# Reading a Nanobody Interface on a SEL1-like Repeat Protein

The target is a bacterial SEL1-like repeat protein, and the binder is a nanobody numbered sequentially along its chain.

Target sequence: MRTSIVVISCVLLSANAALAQDCKDGLAAYATEDYPKAVTIFQPLAAKGDDCAQYQLGEMYMQGKGVPQDKARALELFKKAAAQGNQKAKLMAGFLERK

Starting design: EVQLVESGGGQVETGGSLRLSCQASGSSISLYDTAWFRQRPGKEREFVATISGRTGSTTYGSSVKGRFTISRDNAKSTVYLQMNSLKPEDTAVYYCYAQDDDYDSWGQGTQVTVSS

Predicted complex (target, then binder):
Amino acid sequence: MRTSIVVISCVLLSANAALAQDCKDGLAAYATEDYPKAVTIFQPLAAKGDDCAQYQLGEMYMQGKGVPQDKARALELFKKAAAQGNQKAKLMAGFLERK
Amino acid sequence: EVQLVESGGGQVETGGSLRLSCQASGSSISLYDTAWFRQRPGKEREFVATISGRTGSTTYGSSVKGRFTISRDNAKSTVYLQMNSLKPEDTAVYYCYAQDDDYDSWGQGTQVTVSS
């Protein structure tokens, strides 16, 4: 029996069970100032293209909340969210890039 | 080039309200995405609220959502920030900010002080 097949099956089941969290869950953690938890929620959502999470994680990088401050990383995230029509992210990308 | 002048700052008790105004001159406010930022003592400027020039859509920072309302009057070329349920943590210099594709502009800021 191949170990890879069993691992793939477990990953598929875990993926179906793991679709519970959204940007609102990350915002709730942020509101209680649990920044490590907010980052752990926002990061996978941002990687999947969730523009709300991309914006919020960008703001956290800009201010150094739950992650070390990194304005270049913040700008990258704001641009991804802005490309999806996120209004706050468009404003913040322009703010960071201003000439 | 748009020029921005804020007004309406001052001192208010916890739980009170203030309305900030940002009057634009030199160009129509509707040509810009307009925002309020604030700078609390010892902190960097932080986003408060924005209103889209094109659509009039509004969005808020999480710490002010439900308490603050951004709005505009295009005929007066003015953007407002209605601040309700004020807390000492809202004490800051509030800045009006406007941007388009090429330029941005800042007002000089207005002080808001919330006493306990």

All structures and binding outcomes below are computed; none has been measured.

## 1. Ser52Leu

The starting design is the first working design. Its Ser52 sits in the second binding loop (CDR2), where it makes only marginal contact with target Gln87. The replacement, Ser52Leu, puts a larger, greasy side chain in place of a small polar one.

Engineered into the working design, Ser52Leu is predicted to loosen binding to the target, so the working design stays as it was. The model finds no reliable placement for the altered binder, which leaves no new contacts to interpret. A plausible reason is that leucine's extra bulk is poorly accommodated beside a polar glutamine.

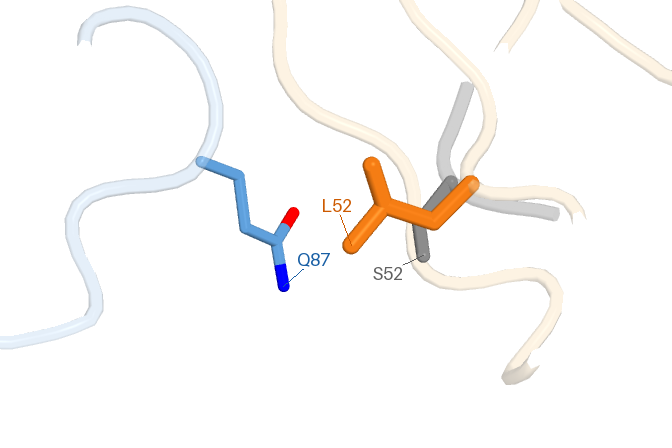
Close-up of Ser52Leu near target Gln87, with the old side chain in gray, the new one in orange and the target's residue in blue. The close-ups each come from a single predicted structure, whose polar contacts are dashed; the text counts only contacts that most of the models share.

## 2. Thr58Ala

Thr58 also belongs to CDR2 and also just grazes target Gln87. Thr58Ala removes its hydroxyl and trims the side chain to a single methyl group.

Here Thr58Ala is predicted to raise binding, and it is carried forward into the working design. Ala58 itself still only grazes Gln87. The change appears next door, where the binder's Thr59 now rests against Gln87 as well as Lys88. Less pleasantly, binder Arg40 comes close to target Lys65, another positive charge. The smaller side chain may give the loop room to settle closer.

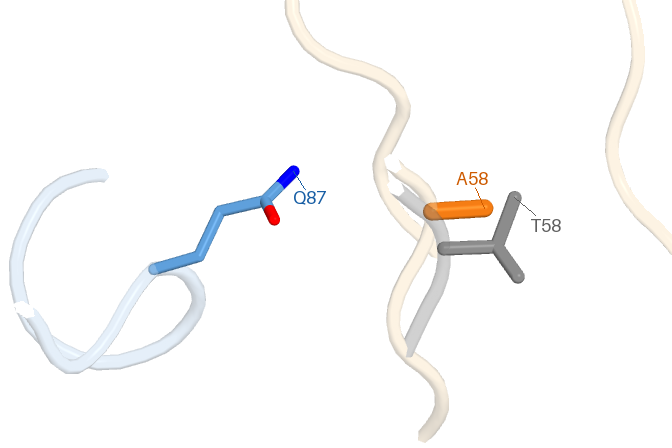
Close-up of Thr58Ala near target Gln87.

## 3. Asp33Gln with Asp101Asn

Asp33, in the first binding loop (CDR1), forms a salt bridge with target Lys90. Asp101, in the third loop (CDR3), hydrogen-bonds through its backbone to target Arg98. Both replacements, Asp33Gln and Asp101Asn, exchange a negative charge for a neutral amide.

The Asp33Gln, Asp101Asn design shows far poorer predicted binding, and it is set aside. Gln33 now lies against target Leu91 instead of pairing with Lys90, and Asn101 merely touches Arg98. Ser62 of the binder gains contact with target Tyr30, but Ser57 loses a hydrogen bond to Gln87 and Thr59 loses its contact there. Glutamine carries no charge to pair with Lys90, which probably contributes, though the two replacements are not separated.

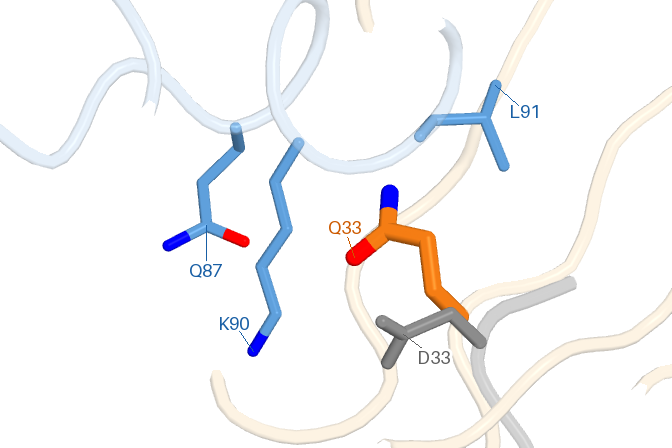
Close-up of Asp33Gln near target Gln87, Lys90 and Leu91.

## 4. Ala35Ile

Ala35 lies in CDR1, with its small methyl group against target Leu91. Ala35Ile keeps the position hydrophobic but makes the side chain considerably larger.

Engineered into the working design, Ala35Ile is predicted to loosen binding by a wide margin, and alanine is retained. The model no longer settles on a way to seat the binder. Because the hydrophobic character is unchanged, the likelier problem is size: isoleucine may need more room than this spot beside Leu91 offers.

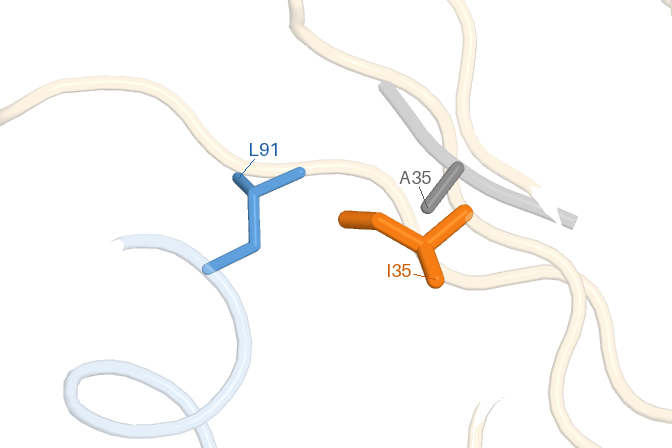
Close-up of Ala35Ile near target Leu91.

## 5. Tyr97Thr with Tyr103Asp

Both tyrosines are in CDR3. Tyr97 lies against target Leu91, while Tyr103 makes slight contact with Arg98. Tyr97Thr removes an aromatic ring, and Tyr103Asp exchanges another for a negative charge.

Here Tyr97Thr with Tyr103Asp is predicted to lower binding sharply, so neither replacement is kept. No dependable arrangement emerges for either new side chain. Threonine offers much less surface to cover Leu91, a reasonable suspect, but this pair cannot show which replacement does the damage.

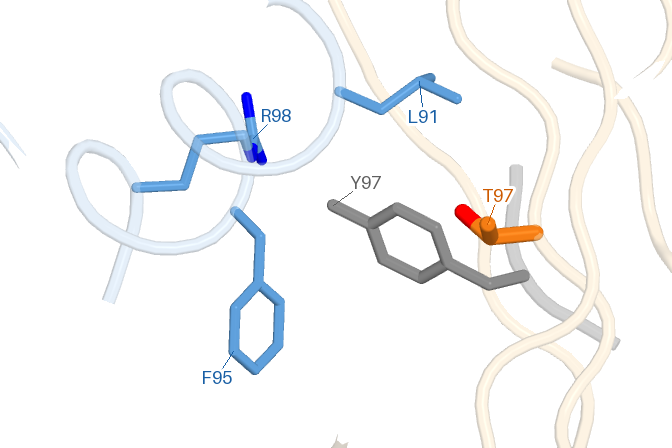
Close-up of Tyr97Thr near target Leu91, Phe95 and Arg98.

## 6. Ile51Leu with Asp101Ser

Ile51, in CDR2, brushes target Gln87. Asp101, in CDR3, again offers its backbone hydrogen bond to Arg98. Ile51Leu is a conservative exchange between two hydrophobic residues of equal size; Asp101Ser removes a negative charge.

The Ile51Leu, Asp101Ser design shows poorer predicted binding, and the working design does not change. Leu51 brushes Gln87 much as isoleucine did. Ser101 stays near Arg98 but without the backbone hydrogen bond. That loss may explain part of the decline, although the leucine cannot be cleared of blame.

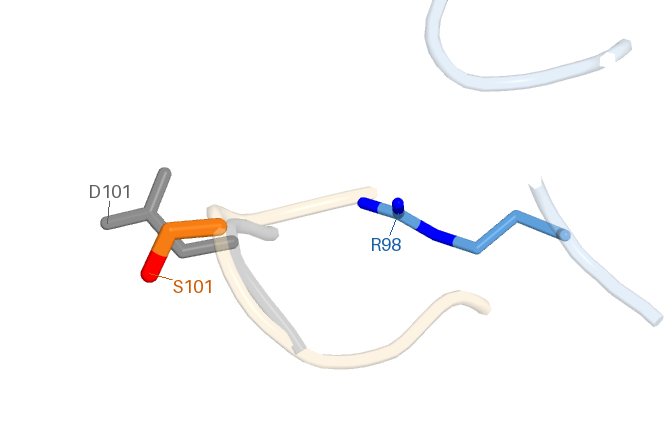
Close-up of Asp101Ser near target Arg98.

## 7. Ile51Lys with Tyr103Glu

The same CDR2 isoleucine, with its light contact to Gln87, is now replaced by a positively charged residue: Ile51Lys. In CDR3, Tyr103Glu replaces the aromatic ring near Arg98 with a negative charge.

Engineered into the working design, Ile51Lys with Tyr103Glu is predicted to loosen binding greatly, and both are dropped. Lys51 still only skims Gln87, and Glu103 keeps no stable contact with the target. Nearby, Ser57 loses its backbone hydrogen bond to Gln87 and Thr59 loses its contact with the same residue. Bringing a positive charge towards a surface that already displays Lys88 and Lys90 may be unfavorable, but the pair leaves this unproven.

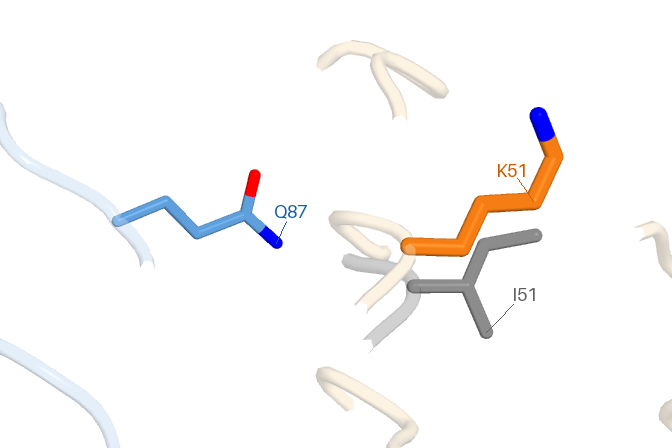
Close-up of Ile51Lys near target Gln87.

## 8. Ala35Ser

Attention returns to Ala35 in CDR1, which sits against target Leu91. Ala35Ser adds little bulk but introduces a polar hydroxyl.

Here Ala35Ser is predicted to lower binding strongly, and alanine remains in place. As with isoleucine at this position, the model offers no trustworthy placement. Serine is only slightly larger than alanine, so polarity beside the hydrophobic Leu91 is the more likely objection this time.

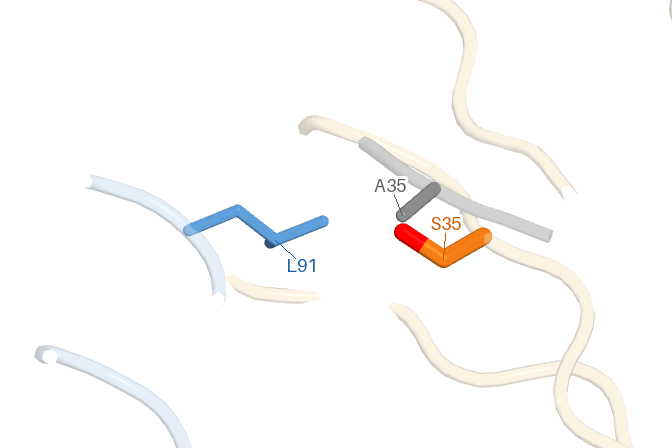
Close-up of Ala35Ser near target Leu91.

## 9. Ala58Val

Ala58 in CDR2, itself a product of the second trial, lightly touches target Gln87. Ala58Val enlarges it with a branched hydrophobic side chain.

The Ala58Val design shows poorer predicted binding, so Ala58 stays. Val58 has the same light contact with Gln87, but its neighbors fare less well: Ser57 loses a side-chain hydrogen bond to Gln87, and Thr59 no longer rests against it. Valine's added bulk may push this stretch of loop away from the target.

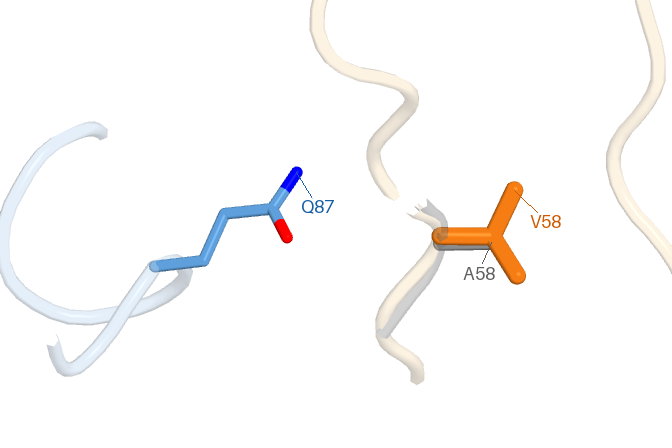
Close-up of Ala58Val near target Gln87.

## 10. Ala58Glu with Tyr97Met

Ala58 brushes Gln87 from CDR2, and Tyr97 covers Leu91 from CDR3. Ala58Glu introduces a longer, negatively charged side chain; Tyr97Met replaces an aromatic ring with a flexible hydrophobic chain.

Engineered into the working design, Ala58Glu with Tyr97Met is predicted to loosen binding severely, and neither is carried forward. The binding arrangement becomes too uncertain to assign contacts to Glu58 or Met97. Methionine is hydrophobic but lacks tyrosine's flat ring, which may matter against Leu91; the glutamate could equally be responsible.

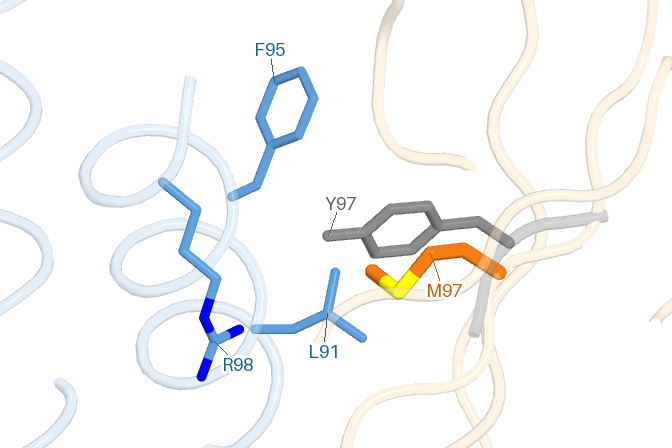
Close-up of Tyr97Met near target Leu91, Phe95 and Arg98.

## 11. Tyr97Trp with Asp104Leu

Tyr97 lies against target Leu91, and Asp104, farther along CDR3, lies against Arg98. Tyr97Trp keeps an aromatic side chain but enlarges it. Asp104Leu replaces a negative charge with a hydrophobic group.

Here Tyr97Trp with Asp104Leu is predicted to lower binding drastically, and the working design keeps both original residues. Neither Trp97 nor Leu104 receives a reliable position. Leucine cannot offer Arg98 an opposite charge, which is one likely cost; whether tryptophan adds another cannot be told from this pair.

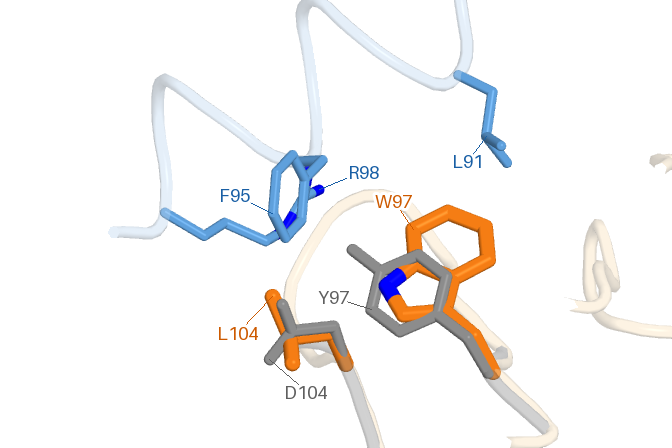
Close-up of Tyr97Trp and Asp104Leu, with the variant laid onto the earlier design's pose, near target Leu91, Phe95 and Arg98.

## 12. Thr59Asp with Tyr103Trp

Thr59, in CDR2, rests against target Gln87 and Lys88. Tyr103, in CDR3, makes slight contact with Arg98. Thr59Asp brings in a negative charge, while Tyr103Trp exchanges one aromatic side chain for a larger one.

The Thr59Asp, Tyr103Trp design shows better predicted binding, and both replacements enter the working design. Asp59 keeps the contacts with Gln87 and Lys88, then adds a salt bridge to Lys88 and a side-chain hydrogen bond to that residue's backbone. Trp103 touches Arg98 no more than tyrosine did. The new charge pairing probably helps, though tryptophan's share is not isolated.

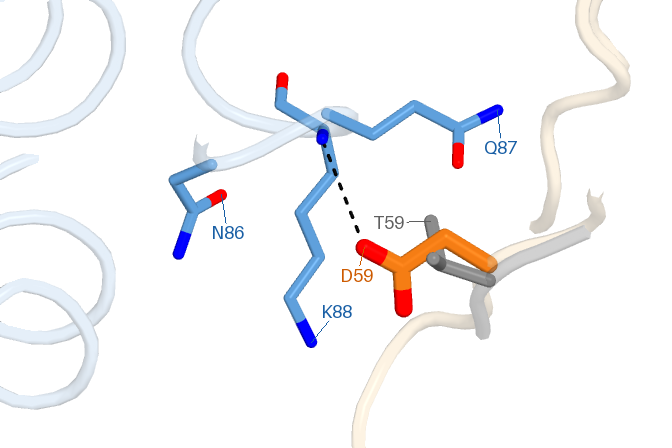
Close-up of Thr59Asp near target Asn86, Gln87 and Lys88.

## 13. Asp102His

Asp102 sits in CDR3 at the margin of the contact with target Arg98. Asp102His replaces its negative charge with an aromatic, weakly basic ring.

Engineered into the working design, Asp102His is predicted to leave binding about the same. It is not adopted, and Asp102 stays. His102 has the same slight contact with Arg98. A side chain this peripheral probably contributes little in either form.

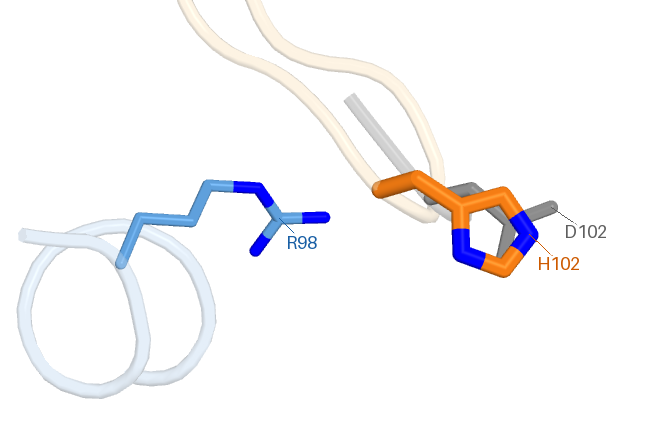
Close-up of Asp102His near target Arg98.

## 14. Asp33Gln with Asp59Leu

Asp33 in CDR1 pairs with target Lys90. Asp59 in CDR2 pairs with Lys88, hydrogen-bonds to its backbone and touches Gln87. Asp33Gln and Asp59Leu remove both negative charges.

Here Asp33Gln with Asp59Leu is predicted to lower binding by a large margin, so both aspartates are retained. Gln33 makes only faint contact with Gln87 and Leu91, and Leu59 keeps just its contact with Lys88. The binder's Thr50 also leaves Gln87, and Ser57 loses both its backbone and side-chain hydrogen bonds there. Leaving two target lysines without their acidic partners is a likely cause, with the shares of the two replacements unresolved.

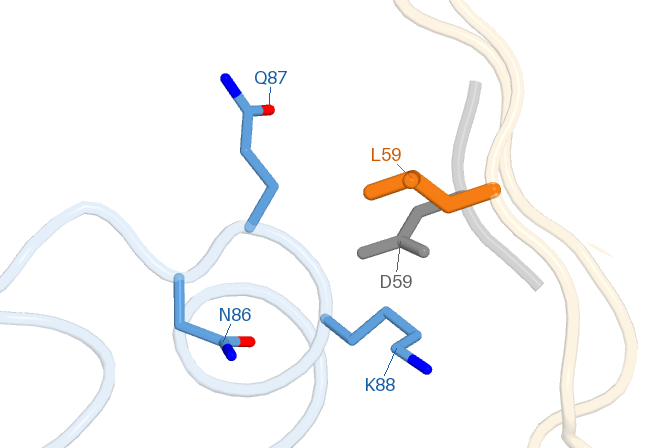
Close-up of Asp59Leu near target Asn86, Gln87 and Lys88.

## 15. Ala58Pro with Asp100Gly

Ala58 in CDR2 still grazes Gln87. Asp100 in CDR3 hydrogen-bonds through its backbone to Arg98. Ala58Pro introduces a compact, rigid ring, while Asp100Gly removes a side chain altogether.

The Ala58Pro, Asp100Gly design shows better predicted binding and becomes the working design. Yet Pro58 touches Gln87 as lightly as alanine did, and Gly100 keeps only slight contact with Arg98, without the hydrogen bond. These contacts do not explain the gain, nor do they show which replacement supplies it.

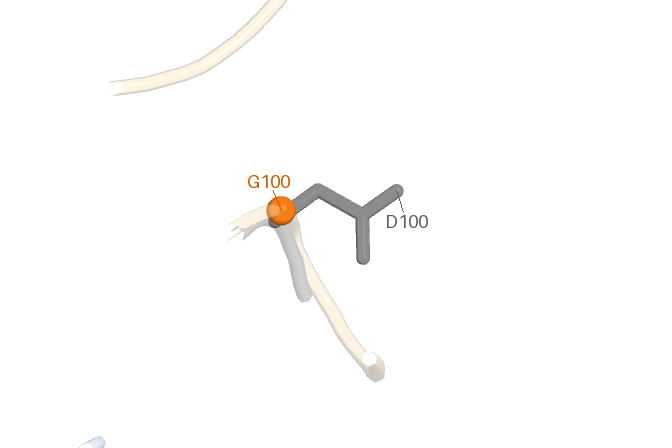
Close-up of Asp100Gly, with no target residue close enough to be drawn.

## 16. Ser57Thr with Tyr97Lys

Ser57 in CDR2 makes backbone and side-chain hydrogen bonds to target Gln87. Tyr97 in CDR3 now covers both Leu91 and Phe95. Ser57Thr adds a methyl group, and Tyr97Lys replaces the aromatic ring with a long, positively charged chain.

Engineered into the working design, Ser57Thr with Tyr97Lys is predicted to loosen binding heavily, and both are rejected. Thr57 only brushes Gln87. Lys97 hydrogen-bonds to the backbone of Leu91, Gln99 does the same to Lys90, and binder Arg45 moves against Phe95. Against these gains, Asp33 loses its salt bridge to Lys90, and Asp59 loses its contact with Gln87 and its hydrogen bond to the Lys88 backbone. A positive charge is probably a poor substitute for an aromatic ring beside Leu91 and Phe95.

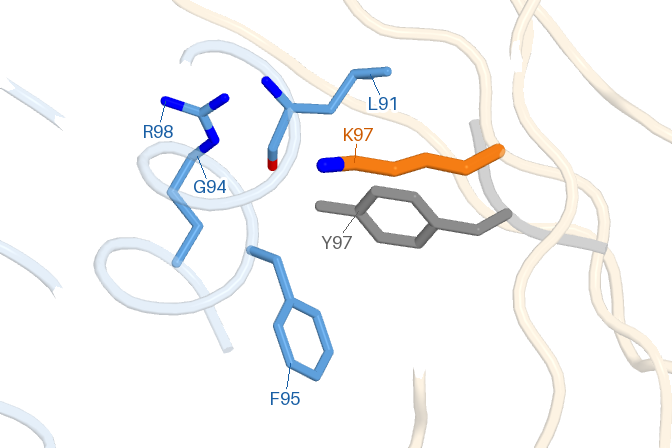
Close-up of Tyr97Lys near target Leu91, Gly94, Phe95 and Arg98.

## 17. Asp104Trp

Asp104, in CDR3, lies against target Arg98. Asp104Trp exchanges its small, negatively charged side chain for a large aromatic one.

Here Asp104Trp is predicted to lower binding substantially, and the aspartate stays. Trp104 still lies against Arg98, so contact alone is not enough. Elsewhere, Ser57 loses its side-chain hydrogen bond to Gln87, and Asp59 loses the one to the Lys88 backbone. The missing negative charge opposite Arg98 is a likely reason.

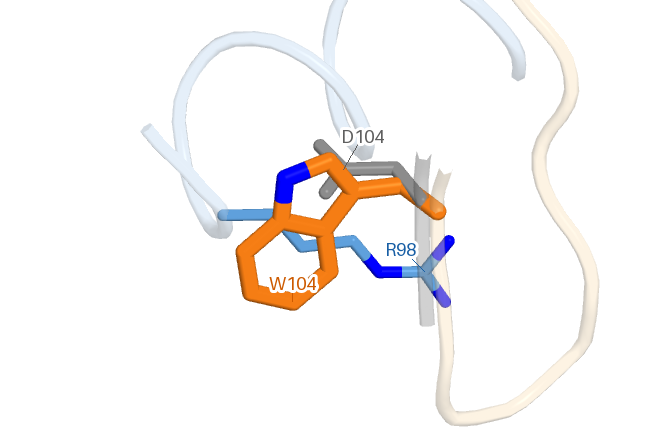
Close-up of Asp104Trp near target Arg98.

## The final design

The best design is the one reached with Ala58Pro and Asp100Gly. Relative to the start it carries Thr58Pro, Thr59Asp, Asp100Gly and Tyr103Trp, and it is predicted to bind far better.

Final design: EVQLVESGGGQVETGGSLRLSCQASGSSISLYDTAWFRQRPGKEREFVATISGRTGSPDYGSSVKGRFTISRDNAKSTVYLQMNSLKPEDTAVYYCYAQGDDWDSWGQGTQVTVSS

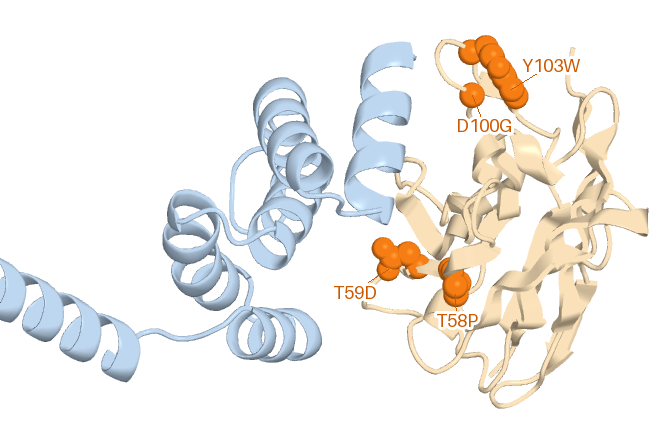
The whole final complex, with the target in pale blue, the binder in pale orange and the side chains that differ from the start as orange spheres.

## What this target wants from a binder

The predictions favor a hydrophobic center framed by acidic side chains. At the center are target Leu91, Met92 and Phe95, met by the binder's Ala35, Phe37, Phe47, Tyr97 and Trp106. Position 35 wants alanine: isoleucine and serine, each tried alone, are both predicted to be far worse. Position 97 appears to want tyrosine, since threonine, methionine, tryptophan and lysine all accompany large losses, though always alongside a second replacement.

Around that center, the target's positive charges call for negative partners. Asp33 faces Lys90, Asp59 faces Lys88, Glu44 faces Lys71 and Asp104 faces Arg98. The case for Asp104 is the clearest, because tryptophan alone is predicted to be far worse there. Support for Asp33 and Asp59 comes only from paired replacements, and Glu44 is never varied.

Near Gln87, the predictions favor a compact CDR2. At position 58, alanine does better than threonine or valine in single replacements; proline does well in a pair, so size is not the whole story. Ser52 is better left small and polar than changed to leucine. Ser57 is worth keeping for its hydrogen bonds, although threonine there is tried only alongside Tyr97Lys.

At the Arg98 edge, position 102 tolerates histidine, while replacements of Asp101 coincide with losses only in pairs. The main things to avoid are bulk or polarity at position 35, loss of the acids facing the lysines and Arg98, and added positive charge near the target's lysines. Arg40, close to Lys65, remains an untested concern of that last kind.